Designing a minibinder against a pentapeptide repeat protein

The target is a pentapeptide repeat family protein from Cyanophyceae.

Target sequence: MNFHLKASAILALLATTAVASNAAATTPNACFLRYLLASRTCPNCRLGSLELSNLDLAEANLQGADLIEANLERTILTGADLSQSYLVGANLRRAQLRGADLSGAYLEGADLRGADLRGADLSSASLYGADLRGADLRDANLTGTDLSFARTWGTRLQGAVRE

Starting binder: MDIRIRERELGGEYIKIVFVGLKVKDENGELKGIFHYAIITAKEPSEIESAPVSLTIKDDDKSVKITMTYEEFINYLNELKK

Here is the predicted structure of the unmutated complex.
């Protein structure tokens, strides 16, 4: 009996308006943003919930950074070091991540629709529940990557390494 | 139902994240996956259960964020297990 799931209750909850909200805009993390923009180096920084869309952060060092629920839509992260970073619920729609190091990154629930991840290192990353529809993962390293519950319609995977 | 929990201290705050993966039947009887995550942030670990819970529910085309009490969140999870 433990596995009886009530779809109607979940669908009813999803019908609740997303009026909410935008409550996340009040974060005190803005000084880390200035540091990041000045130096392209902000390992272990607190960048959660920040508006970081449309930025050029190519080859930035963001190792271990907190980017939980950050907006990185269309941001250039080509060759960036995002290893071990926290990207839970982050918006990475159409981000440019070619050759980025995302090894061991936490991407649970991240929105990667249309992202360019060609040649990215996603080894040992968690994409649990991530949205990869239309993402380009050609030649990516997916060794040990957790794709449980990920959405993959239209995802390009030619040349990606799995296992 | 699959539940995963991550806890970490970041920048002097304690953060607990709860992930829930569900497979449910839609109105046509077909299985679909629904993904949830809840974020709870507190100054101390002992304050987690009195801190507000930010629950995000994701479906294919919709994402809903709901703020609730910790008790309401636990009740919600218990209902999902039924």
């Amino acid at each position: 009996m433990n596995f009886h799931l009530k779809a109607s209750a979940i669908l009813a909850l999803l019908a609740t308006t997303a009026v909410a909200s935008n409550a996340a805009a009040t974060t005190p993390n803005a000084c880390f943003l200035r540091y990041l923009l000045a130096s392209r180096t902000c390992p272990n920084c607190r960048l959660g919930s920040l508006e970081l869309s449309n930025l050029d952060l190519a080859e930035a060092n963001l190792q271990g950074a907190d980017l939980i629920e950050a907006n990185l839509e269309r941001t250039i992260l080509t060759g960036a070091d995002l290893s071990q970073s926290y990207l839970v619920g982050a918006n990475l729609r159409r981000a440019q991540l070619r050759g980025a190091d995302l090894s061991g990154a936490y991407l649970e629930g991240a929105d990667l629709r249309g992202a360019d991840l060609r040649g990215a290192d996603l080894s040992s990353a968690s994409l649990y529940g991530a949205d990869l529809r239309g993402a380009d993962l050609r030649d990516a390293n997916l060794t040990g990557t957790d794709l449980s519950f990920a959405r993959t319609w239209g995802t390009r995977l030619q040349g990606a390494v799995r296992e | 139902m699959d539940i995963r929990i991550r806890e970490r201290e970041l920048g002097g705050e304690y953060i607990k994240i709860v992930f829930v993966g569900l497979k449910v039947k839609d109105e046509n009887g077909e299985l679909k996956g629904i993904f949830h995550y809840a974020i709870i942030t507190a100054k101390e670990p002992s304050e987690i259960e009195s801190a507000p819970v930010s629950l995000t529910i994701k479906d294919d085309d919709k994402s809903v964020k709901i703020t609730m009490t910790y008790e309401e969140f636990i009740n919600y999870l218990n209902e999902l297990k039924k």

All structures and effects described here are computed predictions, and real binding may differ.

1. D61W replaces a binder loop aspartate that forms a salt bridge with the target's Arg133. Judged against the starting design, the variant's predicted hold is firmer. Tryptophan only grazes Arg133 and the pose shifts, so the contacts leave the gain unexplained. This variant becomes the baseline.

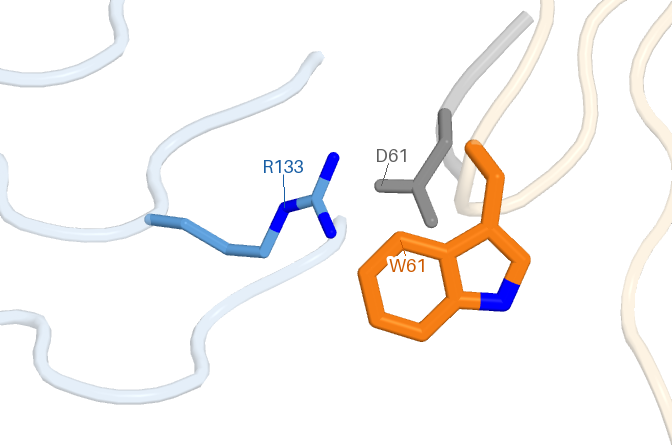
D61W beside the target's Arg133, with the old side chain gray, the new one orange and target residues blue. Dashes in these pictures mark polar contacts in a single prediction; the text follows the consensus of the predictions, so the two can differ.

2. T56I + K65D alters the binder's fourth and fifth strands, where Thr56 brushes the target's Glu69 and Lys65 pairs with it. Predicted binding worsens sharply, and the baseline stays. Ile56 remains marginal, while Asp65 loses the salt bridge and merely skims target Ser21. Exchanging a positive charge for a negative one near Glu69 is the likelier cause.

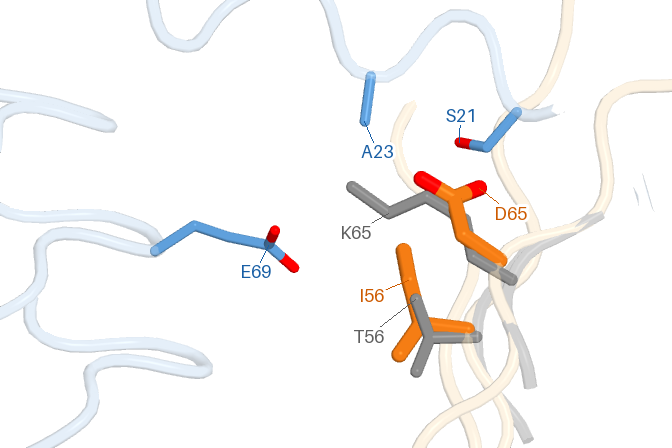
T56I + K65D near target Ser21 and Glu69, with the old binder superposed.

3. R4E + L10F + F19L + L22K changes the first two strands. On the target, Arg4 touches Tyr128 and pairs with Asp146, Leu10 meets Asp66 and Tyr86, Phe19 covers Val88, Glu108 and Tyr128, and Leu22 grazes Phe149. With these substitutions, the binder is predicted to hold less firmly, and none is kept. Phe10 adds contact with target Arg46, but Glu4 faces the like charge of Asp146 and Leu19 retains only Glu108. Repulsion and lost packing may both contribute.

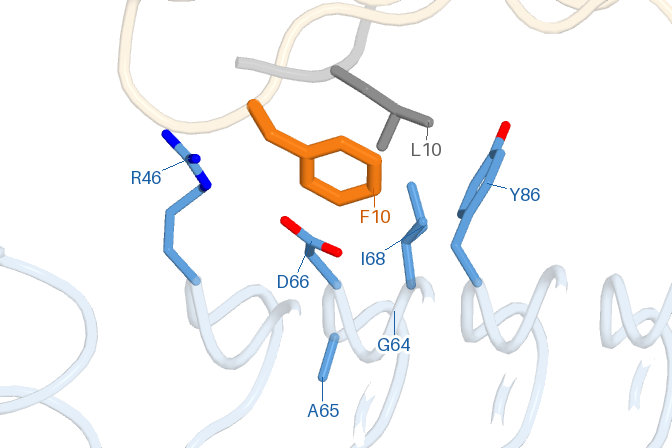
L10F among target residues including Arg46, Asp66 and Tyr86.

4. F19Y adds a hydroxyl to the binder ring lying on the target's Val88, Glu108 and Tyr128. Against the baseline, the variant's modelled hold is looser, so Phe19 stays. Tyrosine hydrogen-bonds to Glu108 but leaves Val88 as the pose shifts. The polar bond apparently fails to repay the lost hydrophobic contact.

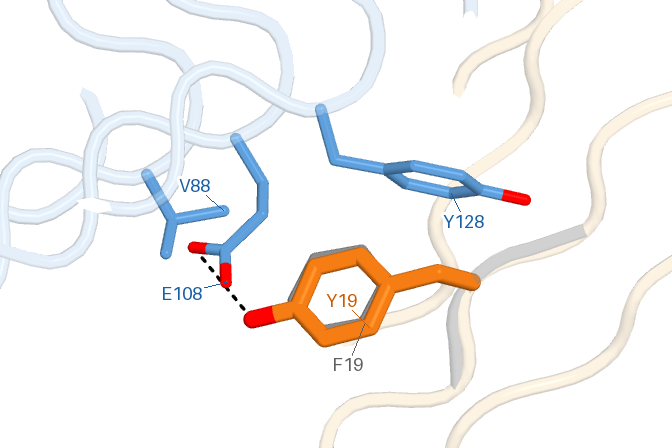
F19Y with target Val88, Glu108 and Tyr128, the old binder superposed.

5. R6M replaces a first-strand arginine that rests on the target's Tyr106 and forms a salt bridge with its Glu108. Predicted binding improves, making this the baseline. In a shifted pose, methionine lies against both Tyr86 and Tyr106 of the target. A flexible, nonpolar chain seems to suit these aromatic rings better than a charged one.

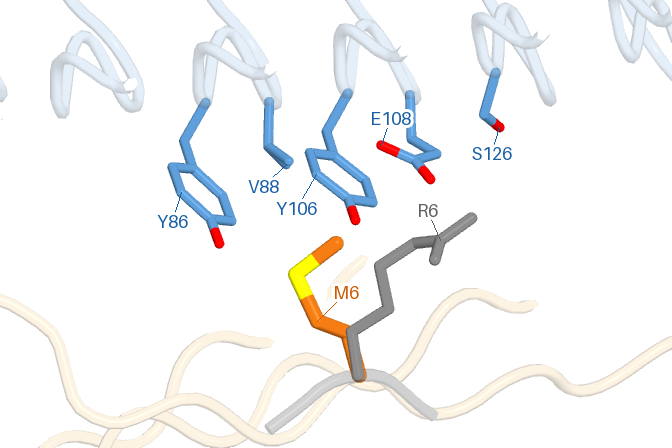
R6M near target Tyr86, Tyr106 and Glu108, with the old binder superposed.

6. M6Q + R8E + L10D + E13D involves three first-strand residues that touch the target's Tyr86, with Met6 and Arg8 also reaching Tyr106, and Glu13, which pairs with target Arg46. With this set, the binder is expected to hold far less firmly, and the baseline stands. No reliable pose emerges, so new contacts cannot be read. Placing polar and acidic groups over the tyrosines plausibly spoils their packing.

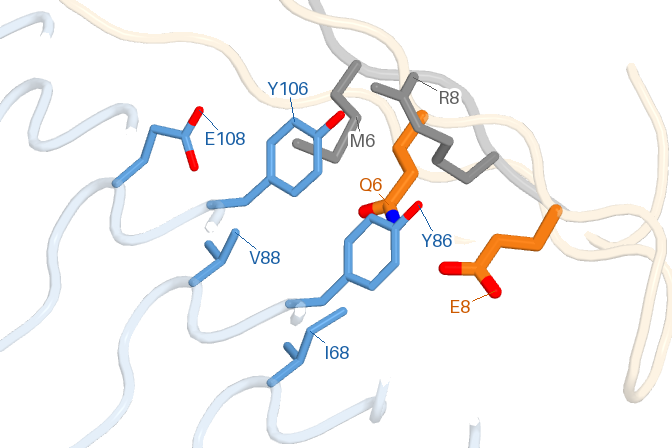
M6Q and R8E near target Tyr86, Tyr106 and Glu108, with the variant placed on the earlier pose.

7. R8N + L10V + G11K + Y37W spans two regions. Arg8 hydrogen-bonds to the target's Tyr86 and Tyr106, Leu10 touches Tyr86, and Gly11 skims Arg46. On the third strand, Tyr37 bonds to target Glu69 and covers Val88 and Gly89. Relative to the baseline, the predicted hold is much looser, and the variant is dropped. Asn8 loses Tyr106, while Val10 and Lys11 gain contacts and Trp37 extends to target Gly109. The binder's Gly21 and Lys58 lose hydrogen bonds, hinting that the bulkier ring unsettles the fit, though no substitution is isolated.

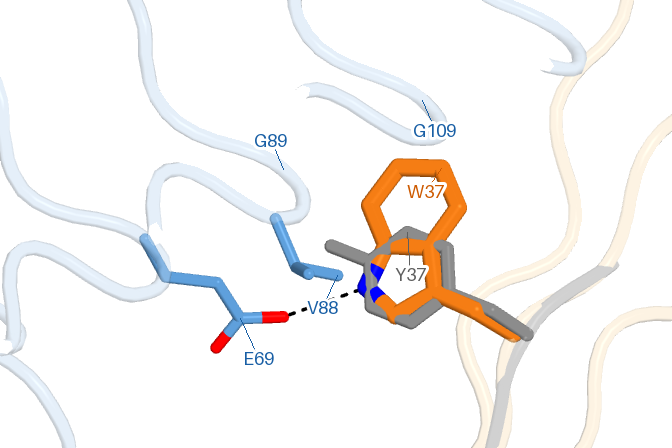
Y37W with target Glu69, Val88, Gly89 and Gly109, the old binder superposed.

8. F35Y modifies a third-strand ring that lies over the target's Glu108, Gly109, Tyr128 and Gly129. Computed binding worsens greatly, so Phe35 stays. Tyrosine keeps all but Glu108, too small a change to explain the result. Glycines expose the target's backbone, and this close-fitting surface may accommodate a hydroxyl poorly.

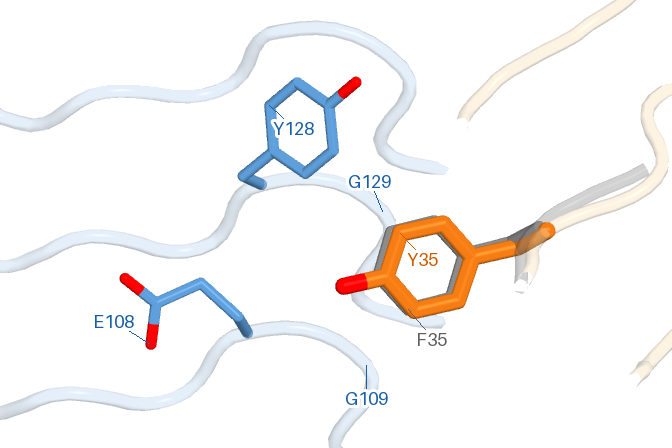
F35Y over target Glu108, Gly109, Tyr128 and Gly129, with the old binder superposed.

9. F35L changes the same ring on the same target patch. With leucine, the binder is predicted to hold about as firmly, and the baseline is unchanged. Leu35 touches only Tyr128 and Gly129. The Glu108 contact therefore seems dispensable, and nonpolar character may matter more here than aromaticity.

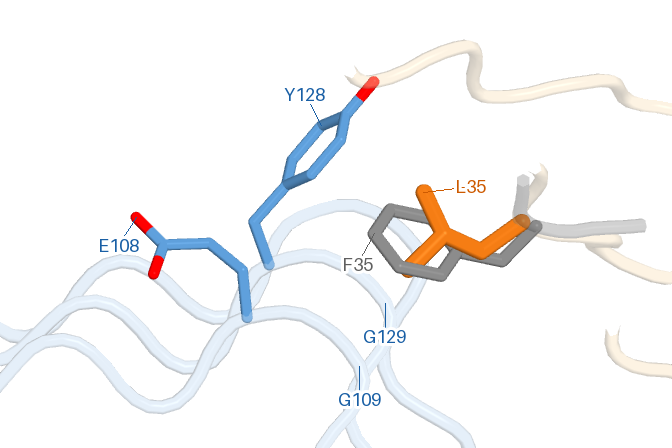
F35L over target Glu108, Gly109, Tyr128 and Gly129, with the old binder superposed.

10. D2L + R4K alters the start of the first strand. Asp2 hydrogen-bonds to the target's Tyr128 and touches Phe149, while Arg4 engages Tyr128, Asp146 and Ser148. Judged against the baseline, the variant's expected hold is looser, and it is set aside. Leu2 keeps the backbone bond and packing but loses the side-chain bond. Lys4 retains Asp146, adds Glu108 and trades Ser148 for Ser126. The extra salt bridge apparently does not make up for the displaced hydrogen bonds.

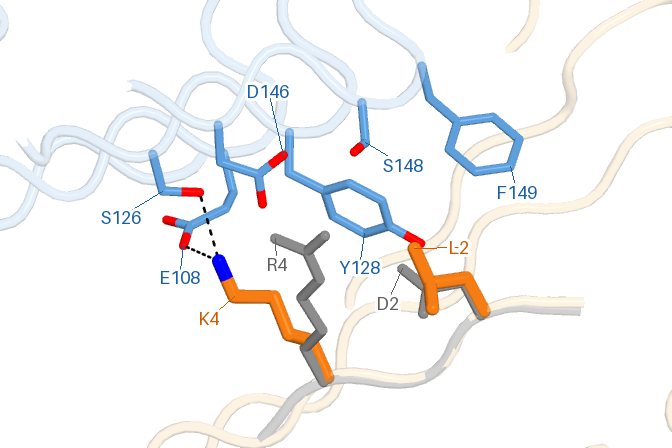
D2L + R4K near target Glu108, Tyr128, Asp146 and Phe149, with the old binder superposed.

11. M6R + G33E + D60E + W61D restores two starting residues and changes two others. Met6 lies on the target's Tyr86 and Tyr106, Gly33 grazes Arg151, Asp60 bonds to Arg133 and Arg151, and Trp61 brushes Arg133. Predicted binding worsens, leaving the baseline in place. Arg6 and Asp61 regain salt bridges, and Glu33 reaches target Phe149 and Arg151, but Glu60 loses its pairing with Arg151. Undoing both earlier gains could account for the decline.

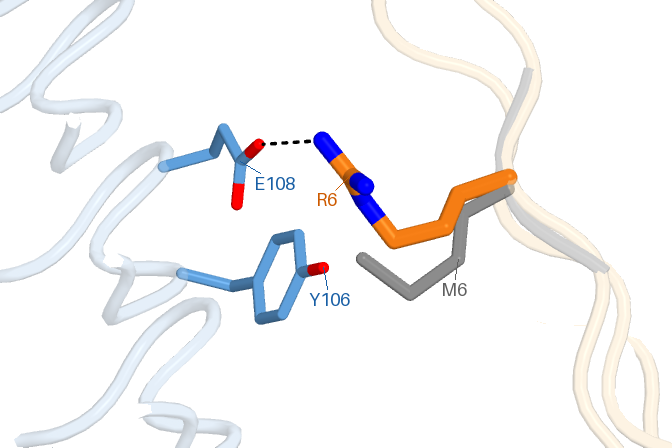
M6R beside target Tyr106 and Glu108, with the old binder superposed.

12. G21H + T56S + D60E + K65S affects Gly21, whose backbone bonds to the target's Tyr128, and Thr56, which skims Glu69. Asp60 and Lys65 form salt bridges with target Arg151 and Glu69, respectively. With these substitutions, the binder is predicted to hold far less firmly, and all are discarded. His21 meets target Phe149 and Ser56 bonds to Glu69, but both salt bridges and the Gly21 bond disappear. These losses probably act together.

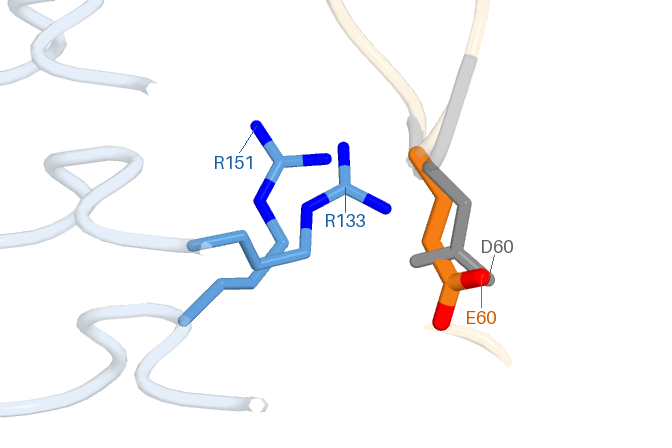
D60E beside target Arg133 and Arg151.

13. M6L + F35Y changes the binder's methionine on target Tyr86 and Tyr106, and its ring over Glu108, Gly109, Tyr128 and Gly129. Against the baseline, the modelled hold is looser, so neither is kept. Both residues retain their partners, and in a shifted pose Tyr35 bonds to the backbone of Tyr128. That bond may explain why the loss is milder than with F35Y alone. Leucine's own effect remains unknown.

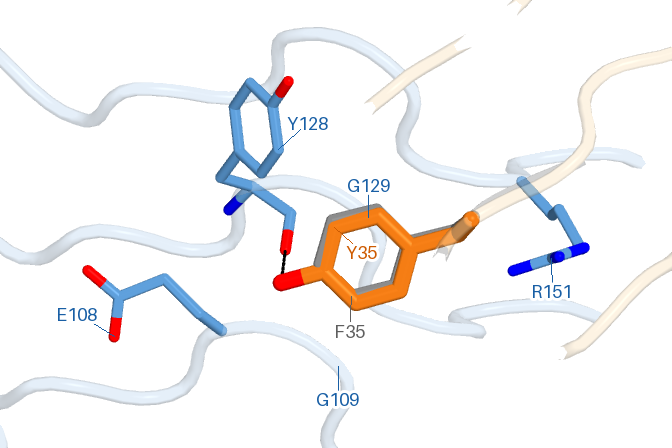
F35Y among target Glu108, Gly109, Tyr128, Gly129 and Arg151.

14. I17F + L31E replaces a second-strand isoleucine resting on the target's Val88 and a third-strand leucine with no lasting target contact. Predicted binding improves, and both enter the baseline. Phe17 spans target Ile68 and Val88, while Glu31 stays clear. Broader hydrophobic coverage is the likely reason, although neither substitution is tested alone.

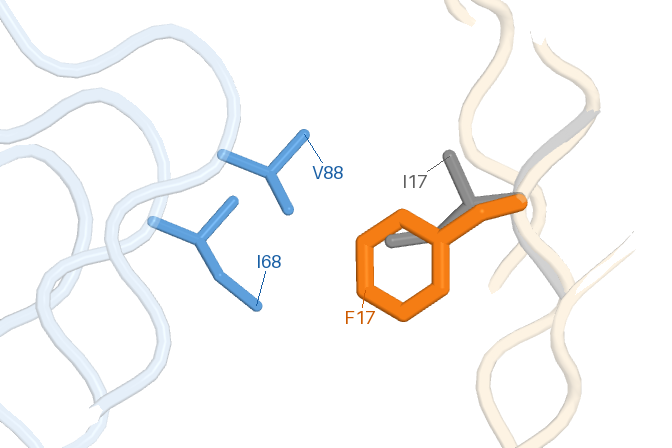
I17F with target Ile68 and Val88, the old binder superposed.

15. I3M + Y14F + I66V + T67E changes four strand residues, of which only Ile66 steadily touches the target, at Leu14. With this set, the binder is expected to hold more firmly, and all four are kept. Met3 grazes target Tyr128 and Val66 leaves Leu14. Elsewhere, binder Ile34 gains target Ile10 and Trp61 loses Arg133. These small changes do not clearly explain the gain.

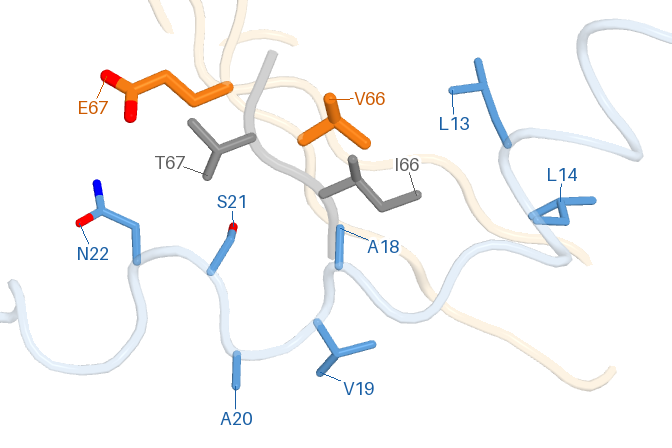
I66V and T67E near target residues including Leu13, Leu14 and Ser21.

The best design carries I3M + R6M + Y14F + I17F + L31E + D61W + I66V + T67E. It has a confidently modelled interface and is predicted to bind far better than the starting binder.

Final binder: MDMRIMERELGGEFIKFVFVGLKVKDENGEEKGIFHYAIITAKEPSEIESAPVSLTIKDDWKSVKVEMTYEEFINYLNELKK

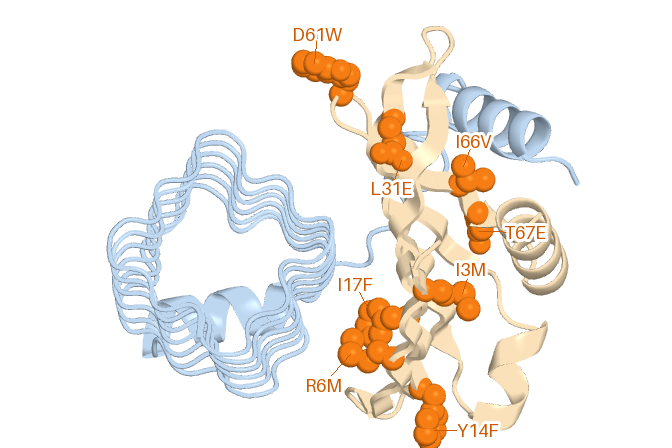
The final complex, with the target pale blue, the binder pale orange and the changed side chains as orange spheres.

The predictions favor nonpolar side chains on the binder's strands: methionine at 6 against the target's Tyr106, phenylalanine at 17 over Ile68 and Val88, phenylalanine at 19, and phenylalanine or leucine at 35 against Tyr128 and Gly129. Tryptophan is preferred to aspartate at 61, for reasons that remain unclear.

They also favor keeping the surrounding polar contacts, though the evidence comes from combined substitutions. The binder's Asp2 and Gly21 bond to target Tyr128, Arg4 to Asp146, Arg8 to Tyr86 and Tyr106, Asp60 to Arg151, and Tyr37 and Lys65 to Glu69. The changes to avoid in these models are tyrosine at 19 or 35, acids facing the target's Asp146 or Glu69, and a cluster of polar and acidic residues over its Tyr86 and Tyr106.